The target is an archaeal HTH bat-type domain-containing protein.

Target sequence: MDYTFLVWDVVRMLGSMAGQPHIVMVLVRNSTCKVVELLASKKIEGIFRNVRVGETVSSHLIQLSGRLELSEVNRLGLEAYLIGRSFLWVDAPSCKACKILSRTPAIPRSIIYLKGVGVVFSFLTPGQIATKKIIAMLRDAGLDVEVLNKTVLDLKRMLTRRQTEVLLAAVEMNYFNEPRQVSLADIAERLGLAKSTISRHLRAAMKKLAIDQSLRPIG

Starting nanobody, numbered sequentially along the chain: EVQLVESGGGVVQPGGSLRLSCAASGFTSSSSNNYWYRQAAGIERELIASILWNGVKFYADSVKGRFTISRDNSENTMYLQMNSLRAEDTGLYYCVKQPYGRFFQILVAGFGHWGQGTLVTVSS

A model of the two together, with the target as the first chain:
């Protein structure tokens, strides 16, 4: 099963919403993940590439910053596997907050583990009503939840389906490479569209990405 | 290649103040989570302050109300203002800068680029 499609399936559902989605950030205090806690205690660093939250067990794919020996993996005390010496697959019991969120329409954007403080979850919701329900579900489960931020997501700045298709084709065809080996006409032929249509969509996609990058909070 | 250089450490009496700085170079991400850690002799590194990509701040209970994390958007520099210093604040202070992107991410505080540390000594 391709775990990345679970995330993209939920993103497709956002396109059917009638209202304005919210980006919500919450702190769940005195919460942690057994995988993160173990990795931190062993000073094993990496980037979590994917997580599949299951009913009782969650699977984690981690790209390691350095190498691990098989003996070090065996000492983790969890079901863990090295993949090509630079990836670690770990199965561990699902945390309470993650299980609850997985049962809601919340779409995770980030999870930040803060040792000694808790876990910060950032997620998308279809709107205010869903946001209130999700927060209530977390609190009803006995979690100590503080809402840190809520922001309305401006759907006009998201790429349209056509803009995404054009951008991905450009990337796949190495349009952005130096030296350039592909023209806009080549992309147009592949997609069955006029060159001017490709140019317009690509420009709009790049503009939206540039604006999104420029509007990110810095501090 | 990312480099972080801490400065502003030194010797100070209890009740005093210090301002630590962390200057970053070579960092290519437009957004980051920033952290301060400290390490007393014989103890594991402790997360004491965080400022996230969107400006949200967190503090360990041991420093809450006394320390303030901040950053300068124009200079890629972050700061730790430390007031009402106590003997137990003595230690090596590290800044950490962690890339933040707009795609789905699972992040662990402390997984990122680290400075070499600046020593703070609080003694009478």
């Amino acid at each position: 099963m391709d775990y990345t499609f679970l995330v993209w399936d939920v993103v497709r559902m956002l396109g059917s919403m009638a209202g304005q989605p919210h980006i919500v950030m919450v702190l769940v205090r005195n919460s942690t993940c057994k995988v993160v806690e173990l990795l931190a205690s062993k000073k094993i660093e990496g980037i979590f590439r994917n997580v599949r939250v299951g009913e009782t067990v969650s699977s984690h794919l981690i790209q390691l910053s350095g190498r691990l020996e098989l003996s070090e993996v065996n000492r983790l005390g969890l079901e863990a596997y090295l993949i090509g010496r630079s990836f670690l697959w770990v199965d561990a019991p699902s945390c309470k907050a993650c299980k609850i969120l997985s049962r809601t329409p919340a779409i995770p954007r980030s999870i930040i583990y803060l040792k000694g403080v808790g876990v910060v979850f950032s997620f998308l919701t279809p709107g205010q009503i869903a946001t209130k329900k999700i927060i209530a579900m977390l609190r009803d489960a006995g979690l100590d939840v503080e809402v840190l931020n809520k922001t309305v997501l401006d759907l006009k700045r998201m790429l349209t389906r056509r803009q995404t298709e054009v951008l991905l084709a450009a990337v796949e065809m190495n349009y952005f490479n130096e030296p350039r080996q592909v023209s806009l006409a080549d992309i147009a032929e592949r997609l069955g569209l006029a060159k001017s249509t490709i140019s317009r969509h690509l420009r709009a996609a790049m503009k939206k990405l540039a604006i999104d990058q420029s509007l990110r909070p810095i501090g | 290649e990312v480099q972080l250089v801490e400065s502003g450490g030194g010797v100070v009496q209890p009740g005093g103040s210090l301002r630590l700085s962390c200057a970053a170079s070579g960092f290519t991400s437009s957004s980051s989570n920033n952290y301060w850690y400290r390490q007393a002799a014989g103890i594991e590194r402790e997360l004491i302050a965080s400022i996230l990509w969107n400006g949200v701040k967190f503090y360990a209970d041991s420093v809450k109300g006394r320390f303030t994390i901040s950053r300068d958007n124009s200079e890629n520099t972050m700061y730790l203002q430390m007031n009402s210093l106590r003997a137990e604040d003595t230690g090596l202070y590290y800044c950490v800068k962690q890339p933040y992107g707009r795609f789905f991410q699972i992040l662990v505080a402390g997984f990122g680029h680290w400075g070499q540390g600046t020593l703070v000594t609080v003694s009478s």

All structures and binding outcomes here come from computed models of the complex rather than from measurements.

The first trial changes the binder's phenylalanine 104 to isoleucine in CDR3, where the ring rests against the target's Pro108 and Arg109. There is reason to expect that this mutation makes binding much weaker. The variant has no reliable pose, but a smaller, branched side chain probably cannot cover the same surface.

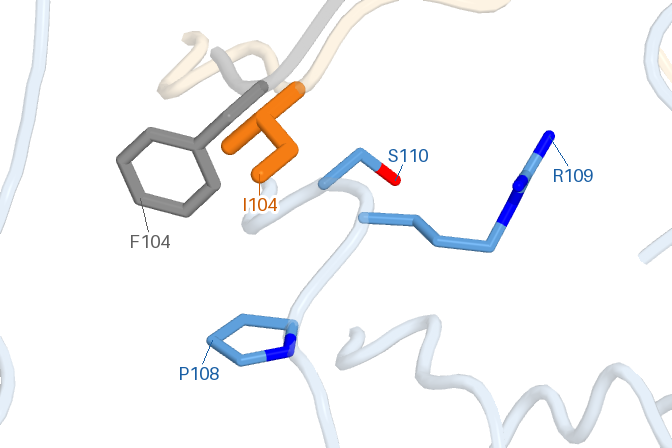
Phenylalanine 104 to isoleucine, with the old side chain in gray, the new one in orange and target Pro108, Arg109 and Ser110 in blue. Each close-up shows one of several predicted models, with close polar atoms joined by dashes; only those that persist from model to model count as bonds in the text.

Trial 2 changes glutamine 105 to aspartate, at a CDR3 position whose backbone hydrogen-bonds to that of target Arg109 and Ile111. This binder is predicted to fall far short of the parent sequence, the best design so far. Its placement is uncertain; aspartate suits strands poorly and may disturb the backbone pairing.

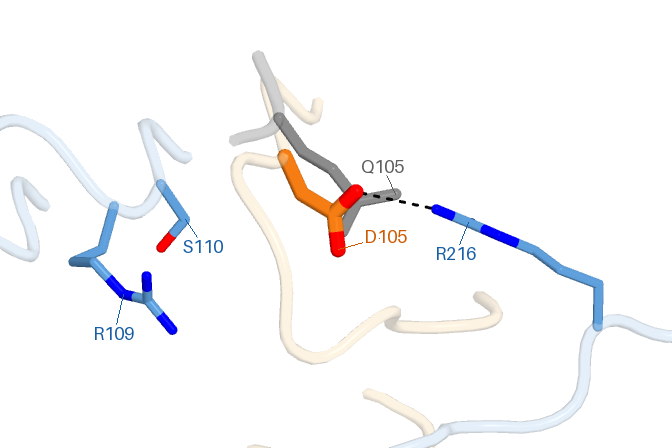
Glutamine 105 to aspartate, with target Arg109, Ser110 and Arg216.

Trial 3 changes asparagine 54 to tyrosine in CDR2, where the asparagine leans on target Met25. As far as modelled binding goes, the mutation is highly detrimental. No dependable pose emerges, so crowding by the large ring is only a possible cause.

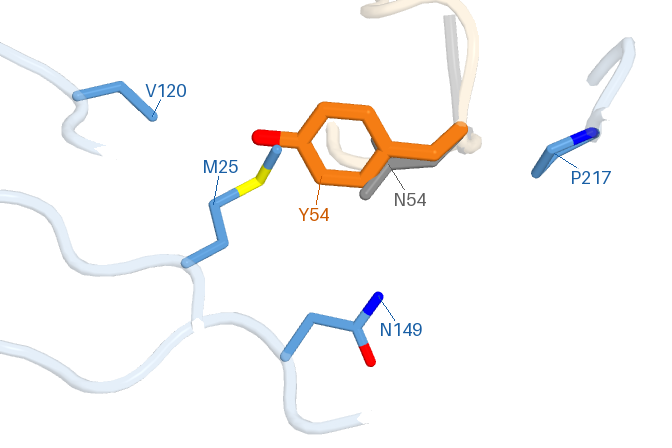
Asparagine 54 to tyrosine, with the variant laid onto the earlier design's pose near target Met25, Val120 and Asn149.

Trial 4 changes leucine 52 to isoleucine, at a CDR2 contact with target Ile112. Note that this mutation sharply weakens predicted affinity. The new contacts cannot be trusted, but isoleucine branches closer to the backbone, which suggests that shape matters here as well as hydrophobicity.

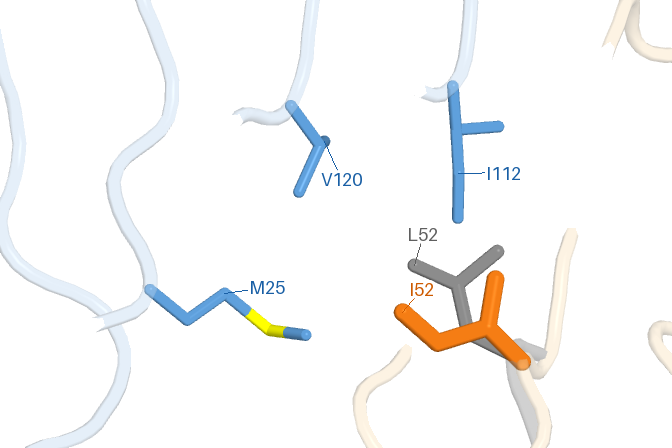
Leucine 52 to isoleucine, with target Met25, Ile112 and Val120.

Trial 5 combines serine 30 to leucine in CDR1 with phenylalanine 111 to asparagine in CDR3. The serine touches target Gln213, and the ring lies against target Glu45 and Gly46. The variant's computed affinity decreases. Losing the ring's packing could contribute, but the pose is uncertain and neither mutation is tested alone.

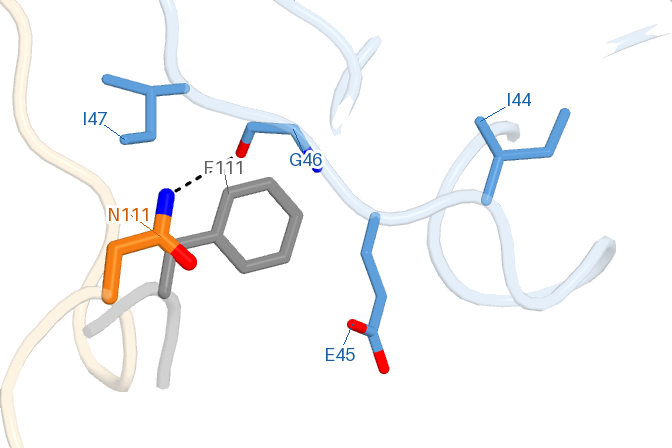
Phenylalanine 111 to asparagine, with target Ile44, Glu45, Gly46 and Ile47.

Trial 6 changes phenylalanine 103 to glycine, at a CDR3 residue that only grazes target Arg109. The models give reason to expect stronger binding, and the variant becomes the parent sequence. Glycine also makes little contact, but the binder's Phe104 now reaches target Ser110, while its Arg102 loses a salt bridge to target Asp212. Removing a little-used ring may let the loop settle more closely.

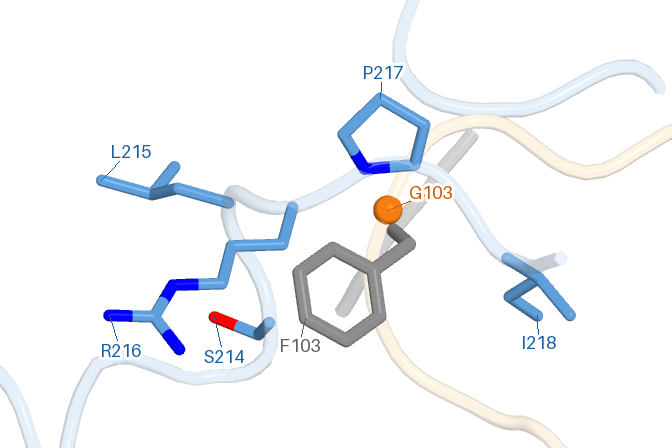
Phenylalanine 103 to glycine, beside the target segment from Ser214 to Ile218.

Trial 7 pairs asparagine 54 to proline with glycine 103 to alanine. In this parent sequence, the asparagine brushes target Met25 and Asn149, and the glycine brushes target Arg109. The binder carrying both is predicted to underperform by a wide margin. It cannot be placed reliably; both mutations restrict the backbone, and either could distort its loop.

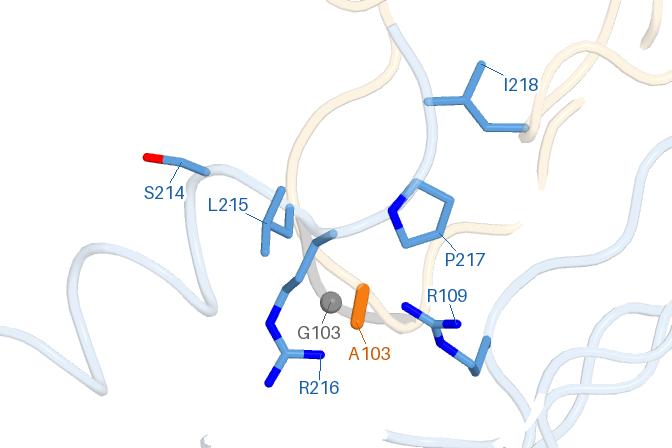
Glycine 103 to alanine, with target Arg109 and Ser214 through Ile218.

Trial 8 changes glycine 110 to leucine in CDR3, where the glycine lightly touches target Glu45. For predicted binding, this is very harmful. There is no trustworthy pose to explain why, though the loop may need glycine's small size or flexibility.

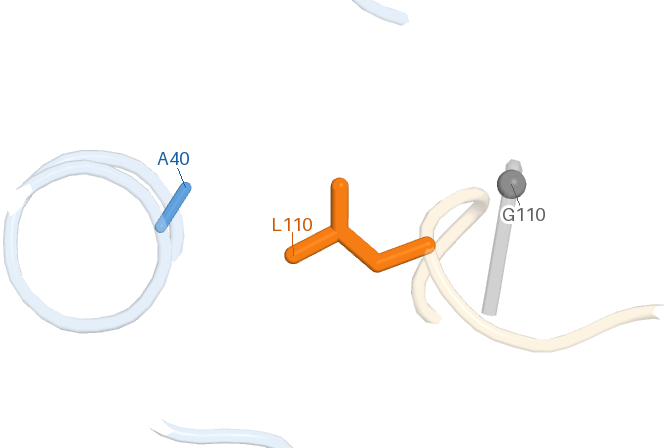
Glycine 110 to leucine, with target Ala40.

Trial 9 changes leucine 52 to tyrosine, again at the contact with target Ile112. This mutation improves predicted affinity and is carried forward. Tyrosine keeps that contact and adds target Met25, although the binder's Phe58 loses target Leu114. A ring probably spans this hydrophobic patch better than leucine or isoleucine can.

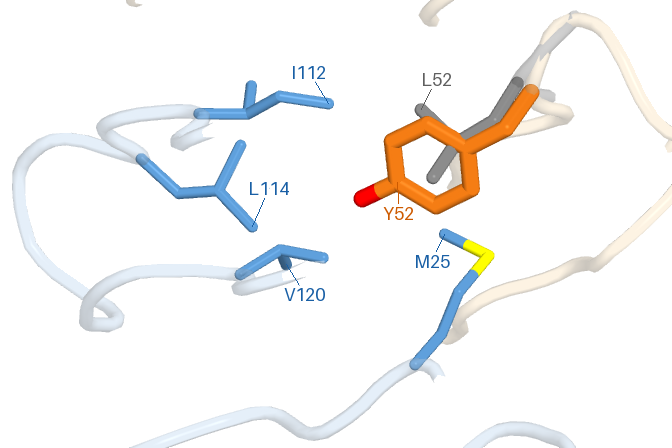
Leucine 52 to tyrosine, with target Met25, Ile112, Leu114 and Val120.

Trial 10 changes phenylalanine 58 to isoleucine in CDR2, where the ring now meets target Leu27 and Val117. The variant's modelled affinity is roughly maintained, and the parent sequence stays. Isoleucine sits against target Leu148 instead, apparently an even trade of hydrophobic contacts.

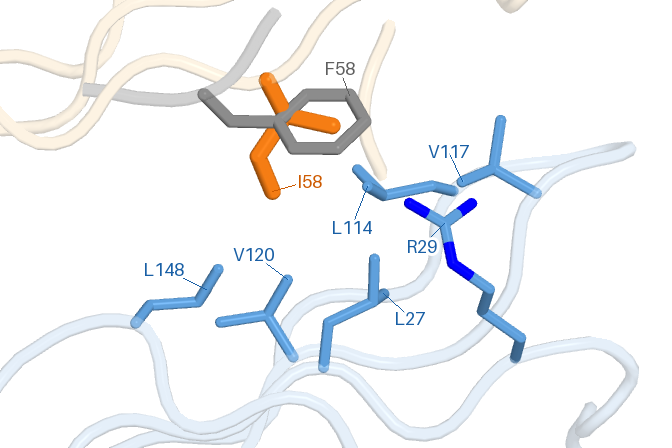
Phenylalanine 58 to isoleucine, with target Leu27, Leu114, Val117 and Leu148.

Trial 11 changes arginine 102 to methionine and leucine 107 to phenylalanine, both in CDR3. The arginine touches target Pro217; the leucine rests on target Ile112 and forms backbone hydrogen bonds with target Ile111 and Tyr113. There is reason to expect weaker binding from the pair. Methionine meets target Ser214, phenylalanine keeps the leucine's contacts, and the binder's Phe58 regains target Leu114. These contacts do not explain the decline.

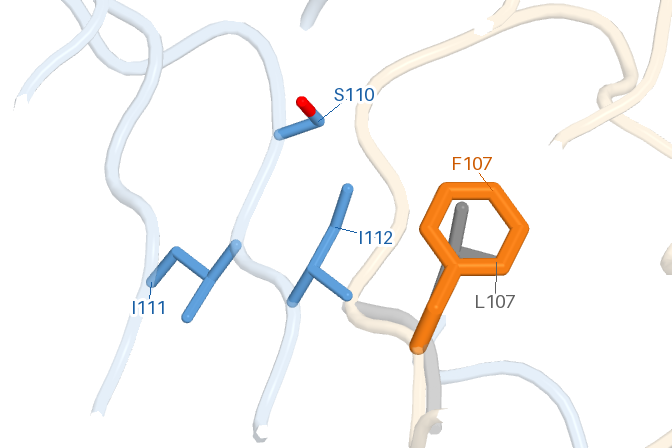
Leucine 107 to phenylalanine, with target Ser110, Ile111 and Ile112.

Trial 12 combines tyrosine 52 to phenylalanine with phenylalanine 58 to isoleucine. The first position contacts target Met25 and Ile112, the second target Leu27 and Val117. This binder outperforms the parent sequence in predicted binding and replaces it. Its Phe52 adds target Leu114 and Val120 to the tyrosine's contacts, while its Ile58 meets target Leu27, Leu114 and Leu148. Since the isoleucine alone is about neutral, removing the hydroxyl seems to help, perhaps by letting the ring sit deeper among nonpolar residues. Whether that benefit needs the isoleucine is untested.

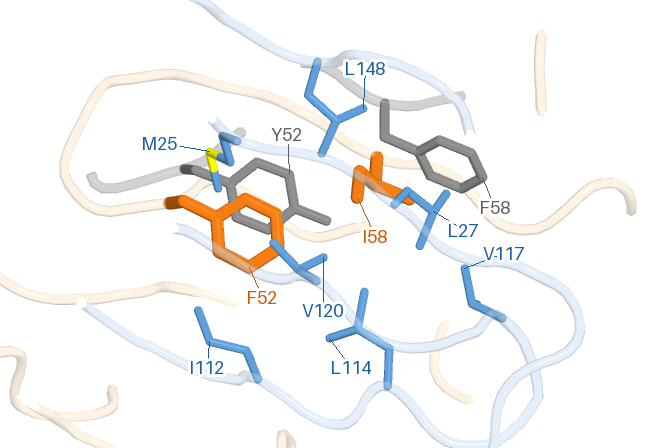
Tyrosine 52 to phenylalanine and phenylalanine 58 to isoleucine, with target Met25, Leu27, Ile112, Leu114, Val120 and Leu148.

Trial 13 changes arginine 102 to leucine, where the arginine now only skims target Arg216. As far as computed binding goes, the mutation is about neutral, and it is not kept. Leucine lies against target Leu215, and the positive charge appears dispensable.

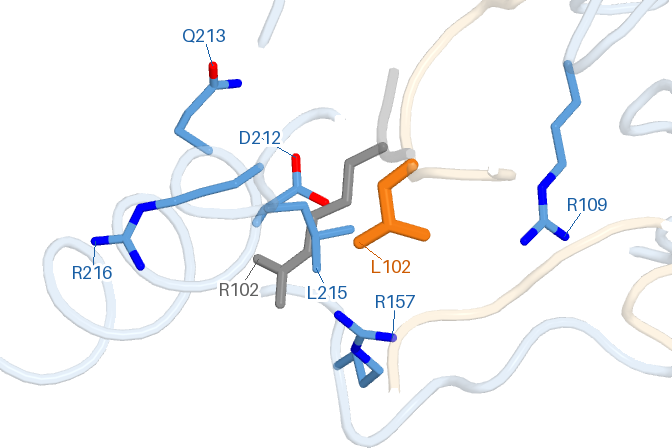
Arginine 102 to leucine, with target Asp212, Leu215 and Arg216.

Trial 14 changes leucine 107 to tyrosine, at the residue that covers target Ile112 and pairs with the backbone of target Ile111 and Tyr113. Note that predicted affinity stays about as it is, so the leucine remains. Tyrosine preserves those contacts and adds target Ser110, suggesting room for a ring but little need for one.

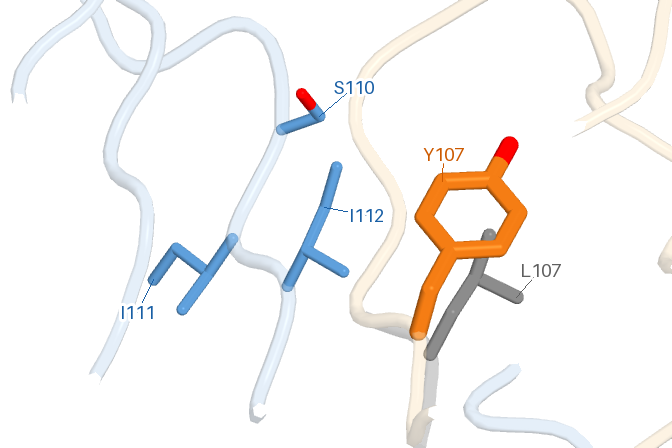
Leucine 107 to tyrosine, with target Ser110, Ile111 and Ile112.

Trial 15 changes tyrosine 35 to lysine in CDR1, where the ring has only glancing contact with target Ile112 and Leu114. The variant's predicted affinity drops steeply. Lysine just reaches target Leu114, and the binder shifts, forming salt bridges from its Asp61 and Lys64 to target Arg29 and Glu146. Its Phe52 and Trp53 lose target Leu114 and Met25, respectively, and its Tyr100 loses a hydrogen bond to target Ser110. The original ring may support neighbouring hydrophobic contacts in a way a flexible, charged chain cannot.

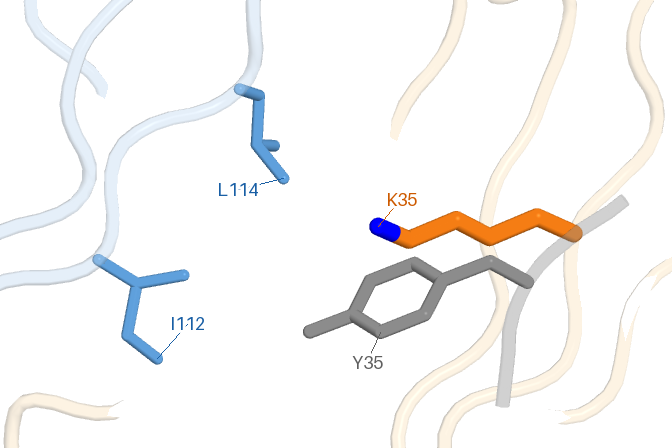
Tyrosine 35 to lysine, with target Ile112 and Leu114.

Trial 16 changes leucine 107 to aspartate, again over target Ile112 and within the backbone pairing. Weaker binding is expected. Aspartate holds no stable target contact, and the binder shifts, gaining the same salt bridges as in trial 15 while losing some CDR2 packing. Since leucine and tyrosine both serve here, the likely problem is placing a charge against a nonpolar surface.

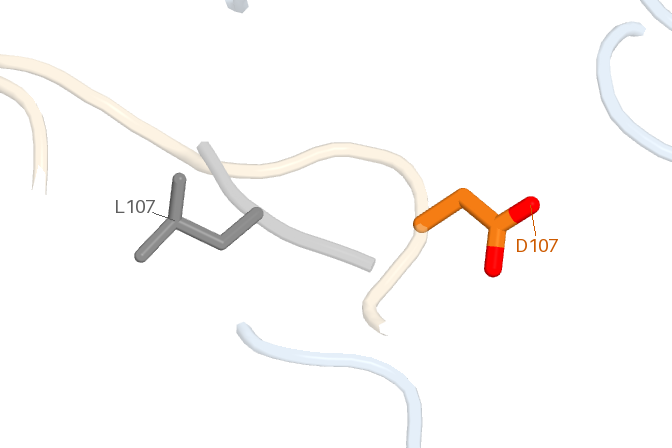
Leucine 107 to aspartate, with the old binder laid onto the new pose and no target residue near enough to draw.

Trial 17 changes tryptophan 53 to arginine and isoleucine 58 to phenylalanine in CDR2. The tryptophan touches target Met25 and Ser122, and the isoleucine touches target Leu27, Leu114 and Leu148. This binder trails the parent sequence in modelled binding. Arginine lands near target Arg109, the new phenylalanine trades target Leu148 for Val117, and the binder's Phe52 loses target Leu114. Charge repulsion and altered packing are both plausible causes that this trial cannot separate.

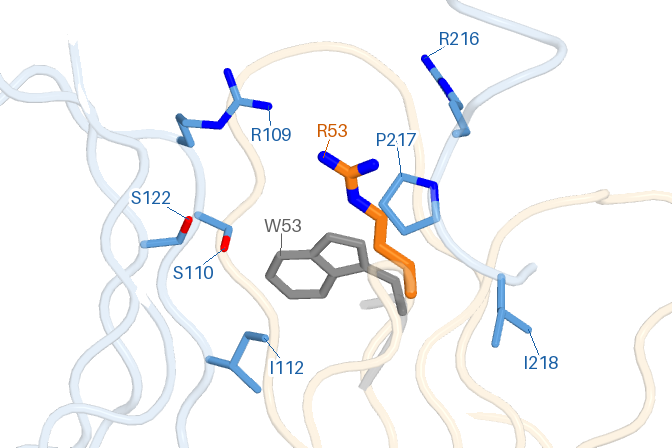
Tryptophan 53 to arginine, with target Arg109, Ile112 and Ser122.

The best design overall comes from trial 12 and is predicted to bind far better than the start, with a confidently modelled interface. Relative to the start, it carries leucine 52 to phenylalanine, phenylalanine 58 to isoleucine and phenylalanine 103 to glycine.

Final sequence: EVQLVESGGGVVQPGGSLRLSCAASGFTSSSSNNYWYRQAAGIERELIASIFWNGVKIYADSVKGRFTISRDNSENTMYLQMNSLRAEDTGLYYCVKQPYGRGFQILVAGFGHWGQGTLVTVSS

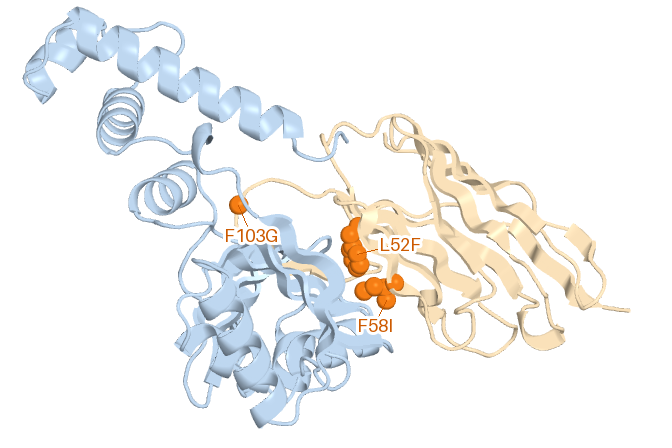
The whole final complex, with the target in pale blue, the binder in pale orange and side chains that differ from the start as orange spheres.

The predictions favor a binder whose CDR3 pairs with a target strand, using the backbone of Gln105, Leu107 and Ala109 to meet target Arg109, Ile111 and Tyr113. Around that pairing, they favor phenylalanine at binder position 104, leucine or tyrosine at 107, and glycines at 103 and 110. The binder's Ile106 and Val108 add hydrophobic packing, though neither is varied here.

In CDR2, the predictions favor nonpolar coverage of target Met25, Leu27, Ile112, Leu114, Val120 and Leu148. An aromatic ring at binder position 52 serves this well, especially phenylalanine alongside Trp53 and Ile58, with Tyr35 retained nearby. They disfavor isoleucine at 52 or 104, tyrosine at 54, leucine at 110, lysine at 35 and aspartate at 105 or 107. In these models, added salt bridges do not make up for disrupted packing and hydrogen bonds.